# Nanobody mutations at the surface of a molybdopterin synthase sulfur carrier subunit

The target was a bacterial molybdopterin synthase sulfur carrier subunit. The site comprised a largely helical surface, its neighbouring loops and the N-terminal segment. All structures and outcomes here came from computational prediction rather than measurement, and real binding may differ.

Target sequence: MISESPVVTVHIPPPLRPYVDGHEEVTASGDTVGEVLVAVGHEYPAFCRKVLQADGSLLAGFAIYLGPTSVRRLEGLATPVEMEELVSIVPTGEAD

Starting nanobody sequence: EVQLVESGGGLVQAGGSLRLSCVASGIDFPSALLAWYRQPPGNERDWVATIFATIGAYADSVKGRFTVSRDNAKNTLYLQMNSLEPEDTATYYCWDSDNKIWGQGTLVTVSS

A model of the two together, with the target as the first chain:
């Protein structure tokens, strides 16, 4: 296996699409959920601030899923990602 | 008002290491989205790494060899470069994504 950081798909919910040029999905690479989000922020700086706080924690009002599972039930933003997984950002009234 | 000043560049043998620094002023450093780019001679600037809070993301060409970090008490962004190759020869710039400001650059030359 030739291994660089996994490339994953990030699903962008409608409220965040203005910050990523209207895209419904973007691709990014990284070893963890947090790295993937920062990689998206490299292309779209405003996105990063709408999802992450300055201390590195997730902004309230959004949940992050790796496939069907909320990362809050895993290792949070340190959760490892694997190739071709789907990272979904989901707006909530109460972030999980 | 916003200033970014890089330092730490120099001549190093292949396989060697360098640590670059970028001292920032005029920004809210802990909340900044900061990056390193490099411009090889005669080429365009290429992305190297981006950091937000404590989380770094890297270009594939440097992953595993370079580490981006920050010291909020010193308003300083770092790039630790290990296992340097001649292809890493470039002028390295820090970049503030919010203000769209470049530093002046610091030259890294990696000799065979």
């Amino acid at each position: 296996m030739i291994s660089e950081s996994p490339v994953v798909t990030v699903h962008i919910p409608p409220p965040l699409r203005p910050y990523v040029d209207g895209h419904e999905e973007v691709t990014a690479s990284g070893d963890t959920v947090g790295e993937v989000l920062v990689a998206v922020g490299h292309e779209y700086p405003a996105f990063c601030r709408k999802v992450l706080q300055a201390d590195g924690s997730l902004l309230a009002g959004f949940a992050i899923y790796l496939g069907p599972t909320s990362v809050r039930r895993l290792e949070g933003l340190a959760t490892p990602v694997e190739m071709e997984e789907l990272v979904s950002i989901v707006p909530t009234g109460e972030a999980d | 008002e916003v200033q970014l000043v890089e330092s730490g560049g120099g001549l190093v043998q292949a396989g060697g290491s360098l640590r670059l620094s970028c001292v920032a002023s005029g920004i809210d450093f802990p909340s900044a989205l900061l990056a390193w780019y490099r411009q090889p001679p005669g080429n365009e600037r290429d992305w190297v790494a981006t950091i937000f809070a404590t989380i770094g993301a890297y270009a594939d060409s440097v992953k595993g060899r370079f580490t981006v970090s920050r010291d909020n008490a010193k308003n300083t962004l770092y790039l630790q470069m290990n296992s340097l190759e001649p292809e890493d020869t470039a002028t390295y710039y820090c970049w503030d994504s919010d203000n769209k400001i470049w530093g002046q650059g610091t030259l890294v030359t990696v000799s065979s």

Residues are numbered sequentially along each chain, not by an antibody scheme. In the starting model, the binder's CDR2 loop lay against target Val38, His42 and the stretch from Cys48 to Ala54. CDR1 and CDR3 met target Pro45 and Arg49, while the framework reached the target's N terminus. Each step mutated the best design so far and was compared with it.

## Step 1: Ala32→Ser

Ala32→Ser in CDR1 gave a comparable predicted binder and was not kept. Both side chains only grazed target Arg49, and the added hydroxyl found no hydrogen-bond partner on the target.

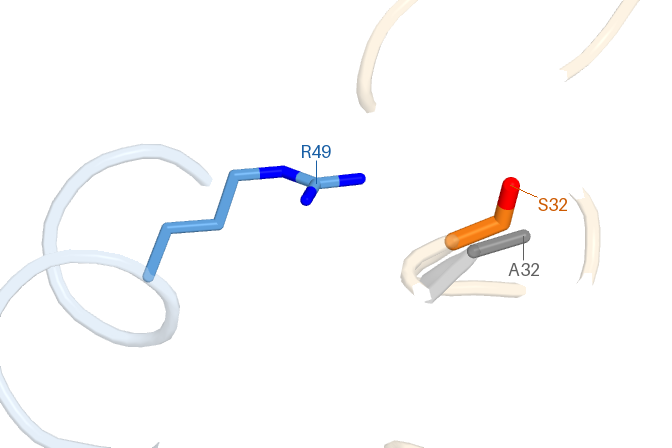
Binder Ala32→Ser beside target Arg49, with the old side chain in gray, the new one in orange and the target residue in blue. Throughout, dashed lines are the polar contacts of just the one model drawn; some don't hold up in repeat predictions, and the text doesn't count them.

## Step 2: Ser97→Ala

Ser97→Ala in CDR3 left predicted binding about the same, so the starting design stood. Either residue rested against target Pro45, and binder Leu33 gained a contact with target Cys48 without evident benefit.

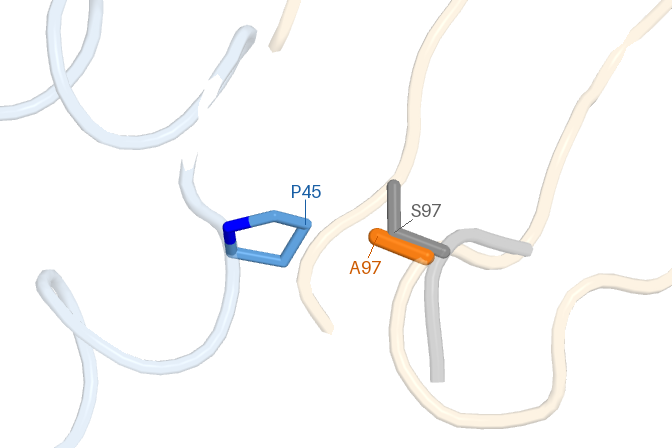
Binder Ser97→Ala beside target Pro45.

## Step 3: Ala57→Pro

Ala57→Pro in CDR2 produced a better predicted binder, which became the best design so far. Proline lay against target Val38 and Ala39, as alanine had. Binder Lys63 gained a hydrogen bond to the backbone of target Ser3 but lost its salt bridge with target Glu35, and binder Phe52 left target Arg49. Because proline's ring restricts the backbone, it may have steadied CDR2 in a shape suited to the helix.

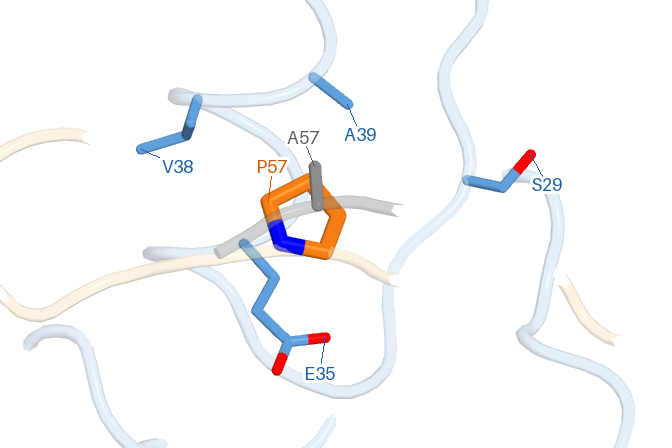
Binder Ala57→Pro with target Ser29, Glu35, Val38 and Ala39.

## Step 4: Ser31→Glu

With Ser31→Glu in CDR1, the design was a poorer predicted binder, and serine stayed. The backbone hydrogen bond to target Arg49 persisted, but the new carboxylate formed no salt bridge with it. Contacts elsewhere were only gained, leaving the decline unexplained.

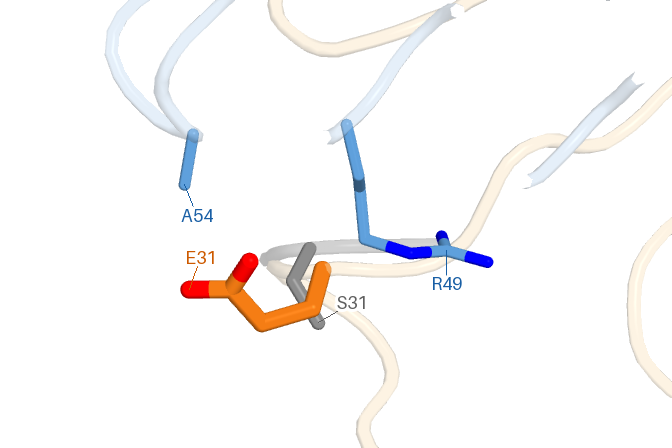
Binder Ser31→Glu near target Arg49 and Ala54.

## Step 5: Gly56→Asp

Gly56→Asp in CDR2 made a far poorer predicted binder and was discarded. The glycine had only brushed target Glu35, and the variant could not be placed reliably on the target. Its contacts therefore could not show whether charge, bulk or backbone shape was responsible.

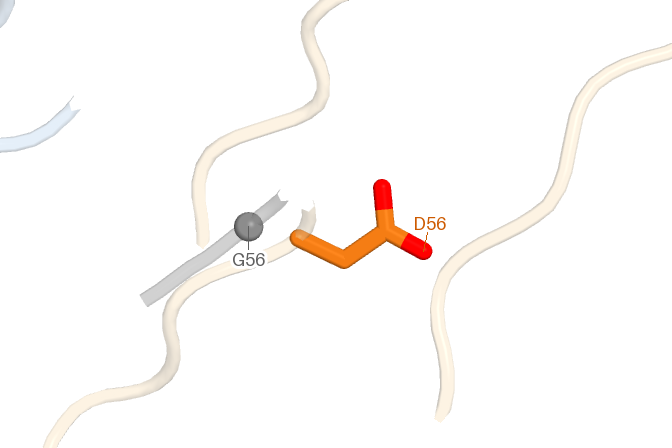
Binder Gly56→Asp, with no target residue close enough to draw.

## Step 6: Ile55→His

A poorer predicted binder resulted from Ile55→His in CDR2, which was dropped. Isoleucine had nestled against target Gly34, Glu35, Val38 and Gly56. Histidine exchanged target Glu35 for Leu77 and hydrogen-bonded to the backbone of target Gly56, while binder Tyr37 lost its hydrogen bond and packing with target His42. The polar ring may have fitted this patch less well than an aliphatic side chain, despite its new bond.

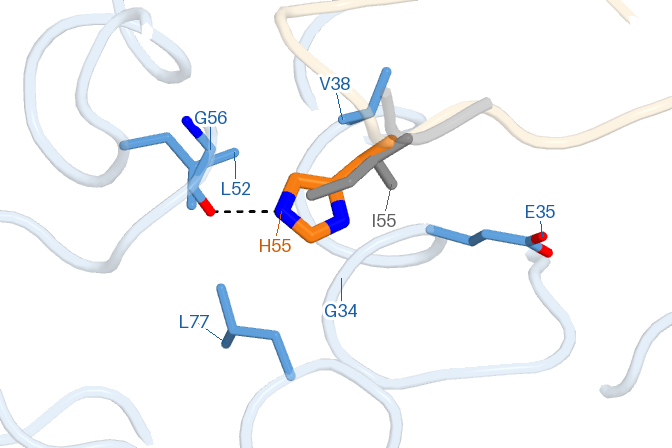
Binder Ile55→His among target Gly34, Glu35, Val38, Leu52, Gly56 and Leu77.

## Step 7: Asp98→Pro

The CDR3 variant Asp98→Pro was neither a better nor a poorer predicted binder, and aspartate was retained. A salt bridge with target Arg49 gave way to packing against target Pro45. Either the charge pair contributed little or the nonpolar contact compensated for it.

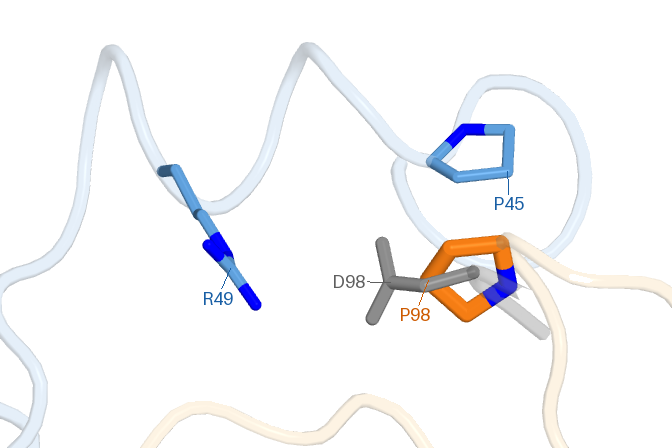
Binder Asp98→Pro with target Pro45 and Arg49.

## Step 8: Thr50→Tyr

Thr50→Tyr in CDR2 yielded a much poorer predicted binder and was rejected. Threonine had both touched and hydrogen-bonded to target His42. Tyrosine contacted target Ala39 and His42 without that bond, and binder Tyr37 also lost its hold on the histidine. The large ring probably disrupted a closely fitted polar arrangement.

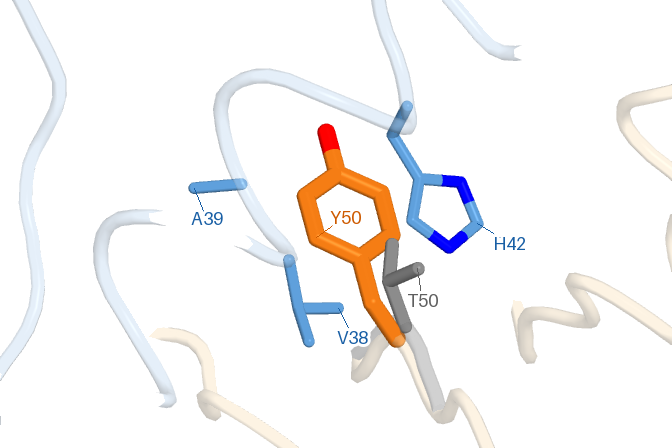
Binder Thr50→Tyr with target Val38, Ala39 and His42.

## Step 9: Gly56→Thr

After Gly56→Thr, the design was a far poorer predicted binder, so glycine remained. Like glycine, threonine hardly reached target Glu35. Among other shifts, the adjacent binder Pro57 lost contact with target Ala39. Since threonine is neutral, charge alone could not account for this position's sensitivity.

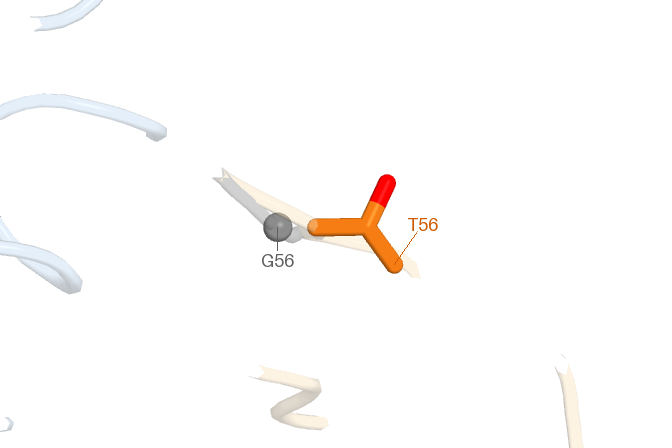
Binder Gly56→Thr, with no target residue near enough to show.

## Step 10: Ser97→Ala

Ser97→Ala, now made alongside binder Pro57, gave a better predicted binder and was carried forward. Serine had only skimmed target His42 and Pro45, whereas alanine settled against Pro45. Binder Leu33 shifted from that proline to target Gly41, His42 and Cys48, and binder Trp47 left target His42. A methyl group plausibly suited the nonpolar proline ring. The same mutation had been neutral in step 2, when serine already made this contact, so its value appeared to depend on the surrounding design.

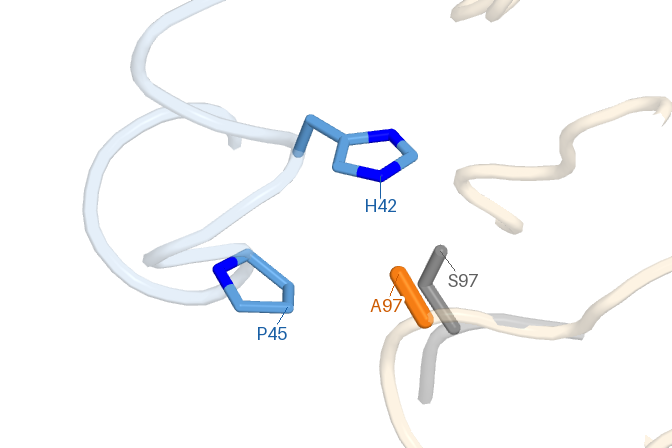
Binder Ser97→Ala with target His42 and Pro45.

## Step 11: Gly56→His

Gly56→His led to a much poorer predicted binder and was set aside. Histidine made no stable target contact in place of glycine's slight touch on target Glu35. Binder Leu33 lost target His42 and Cys48, and binder Tyr37 lost its hydrogen bond to His42, suggesting a disturbance that spread beyond CDR2.

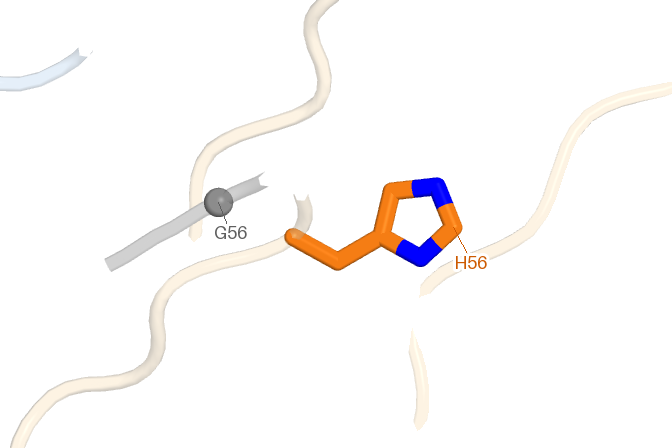
Binder Gly56→His, with no target residue within drawing range.

## Step 12: Thr50→Leu

The Thr50→Leu variant was a far poorer predicted binder and was not adopted. Leucine touched target Val38 and His42 but could not replace threonine's hydrogen bond to the histidine. Together with the tyrosine result, this pointed to a need for a small hydrogen-bonding side chain, although size and polarity were not tested separately.

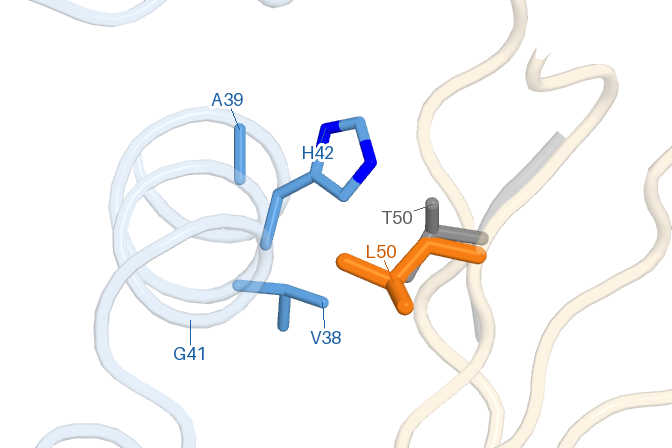
Binder Thr50→Leu near target Val38, Ala39, Gly41 and His42.

## Step 13: Ser31→Gly

Predicted binding was essentially unchanged by Ser31→Gly, and serine was kept. The hydrogen bond to target Arg49 came from the binder's backbone and survived removal of the side chain, which apparently added little.

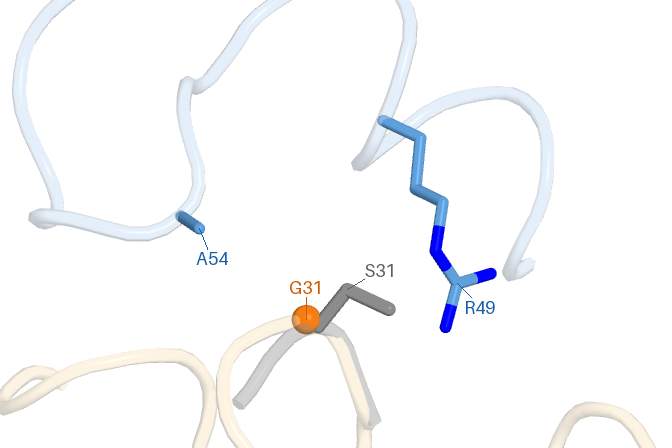
Binder Ser31→Gly near target Arg49 and Ala54.

## Step 14: Phe52→Pro

Phe52→Pro in CDR2 gave a far poorer predicted binder and was discarded. Phenylalanine had spanned target Val38, Cys48, Arg49, Leu52, Gln53 and Ala54, while the variant had no dependable modelled placement. Proline probably could not cover this broad patch and may also have distorted the loop.

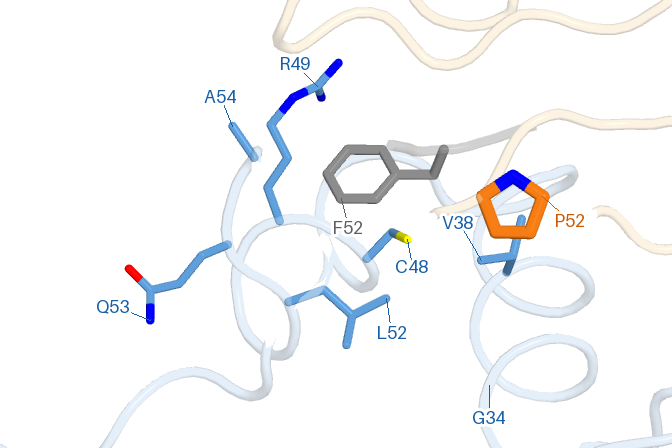
Binder Phe52→Pro laid onto the earlier design's pose, with target Gly34, Val38, Cys48, Arg49, Leu52, Gln53 and Ala54.

## Step 15: Leu33→Phe

Leu33→Phe in CDR1 made the design a poorer predicted binder, so leucine stayed. Leucine had contacted target Gly41, His42 and Cys48; phenylalanine gave up His42 and reached target Val38 and Pro45. Meanwhile binder Phe52 lost target Cys48, and binder Ala97 lost target Pro45. The larger ring seemed to gain its contacts at its neighbours' expense.

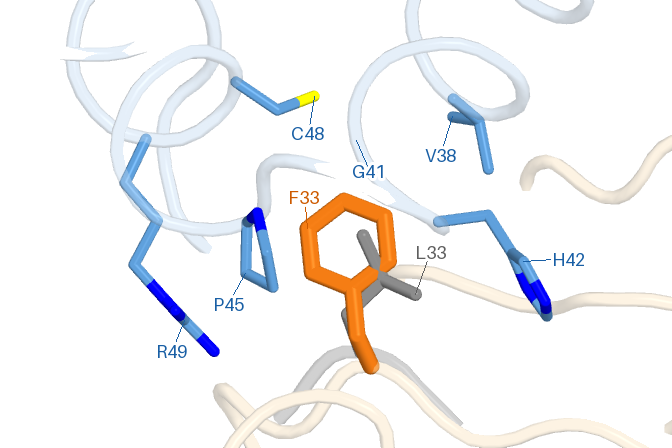
Binder Leu33→Phe among target Val38, Gly41, His42, Pro45, Cys48 and Arg49.

## Step 16: Ile55→Thr

With Ile55→Thr came a poorer predicted binder, which was not kept. Threonine still met target Gly34 and Glu35 but no longer reached target Val38 or Gly56. Both polar replacements tried here thus fell short, consistent with a preference for isoleucine's nonpolar shape.

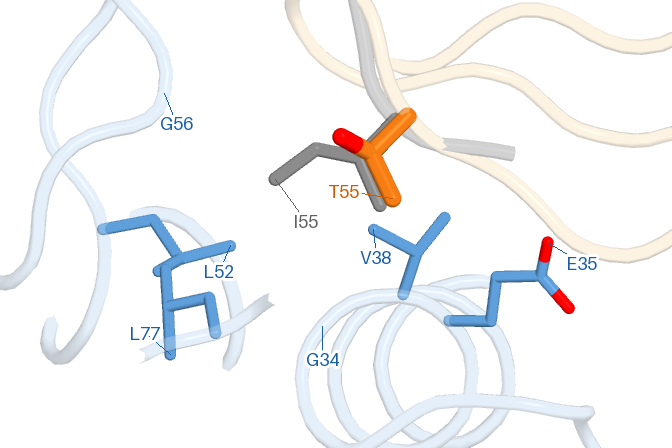
Binder Ile55→Thr among target Gly34, Glu35, Val38, Leu52, Gly56 and Leu77.

## Step 17: Gly56→Tyr

Gly56→Tyr produced a much poorer predicted binder and was rejected. Where glycine had grazed target Glu35, tyrosine found no lasting partner. Binder Thr54 gained a hydrogen bond to the backbone of target Asp55, but binder Tyr37 disengaged from target His42. Acidic, small polar and aromatic replacements had all fared badly, suggesting that the loop needed a backbone conformation or tight fit available to glycine.

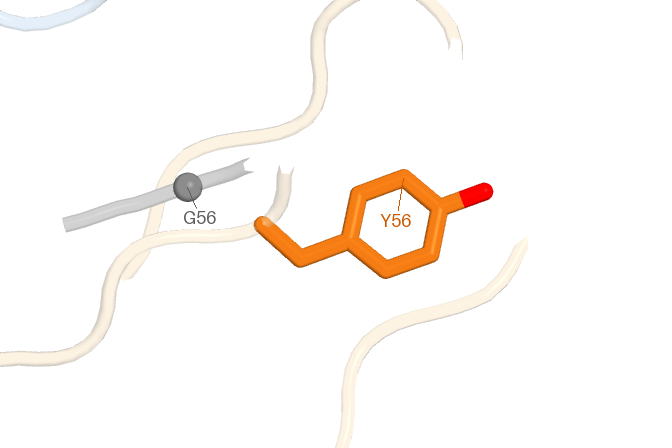
Binder Gly56→Tyr, with no target residue close enough to appear.

## The final design: Ala57→Pro + Ser97→Ala

The best design overall carried Ala57→Pro + Ser97→Ala. It was a far better predicted binder than the starting nanobody, and its interface was modelled with moderate confidence.

Final sequence: EVQLVESGGGLVQAGGSLRLSCVASGIDFPSALLAWYRQPPGNERDWVATIFATIGPYADSVKGRFTVSRDNAKNTLYLQMNSLEPEDTATYYCWDADNKIWGQGTLVTVSS

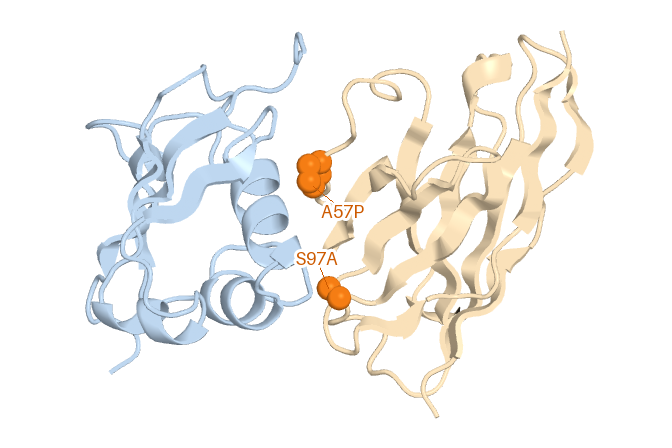
The whole final complex, with the target in pale blue, the binder in pale orange and the side chains of binder Pro57 and Ala97 as orange spheres.

## What the predictions favored

The predictions favored a nonpolar CDR2 face around target Val38, built from the binder's aromatic Phe52, aliphatic Ile55 and rigid Pro57. Target His42 was best served by hydrogen bonds from the small binder Thr50 and from binder Tyr37, with binder Leu33 and Trp95 packed alongside. Against target Pro45, alanine was preferred to serine at binder position 97 once Pro57 was present. Binder Asp60 and Lys63 added polar contacts with the target's N terminus, but like Tyr37 and Trp95 they were never varied.

Binder positions 31, 32 and 98 tolerated glycine, serine and proline, respectively, without gain. The predictions disfavored glutamate at binder position 31, a bulkier ring at 33 and polar residues at 55. They weighed most heavily against putting larger side chains in place of binder Thr50, exchanging Phe52 for proline, or replacing binder Gly56, even though that glycine scarcely met the target.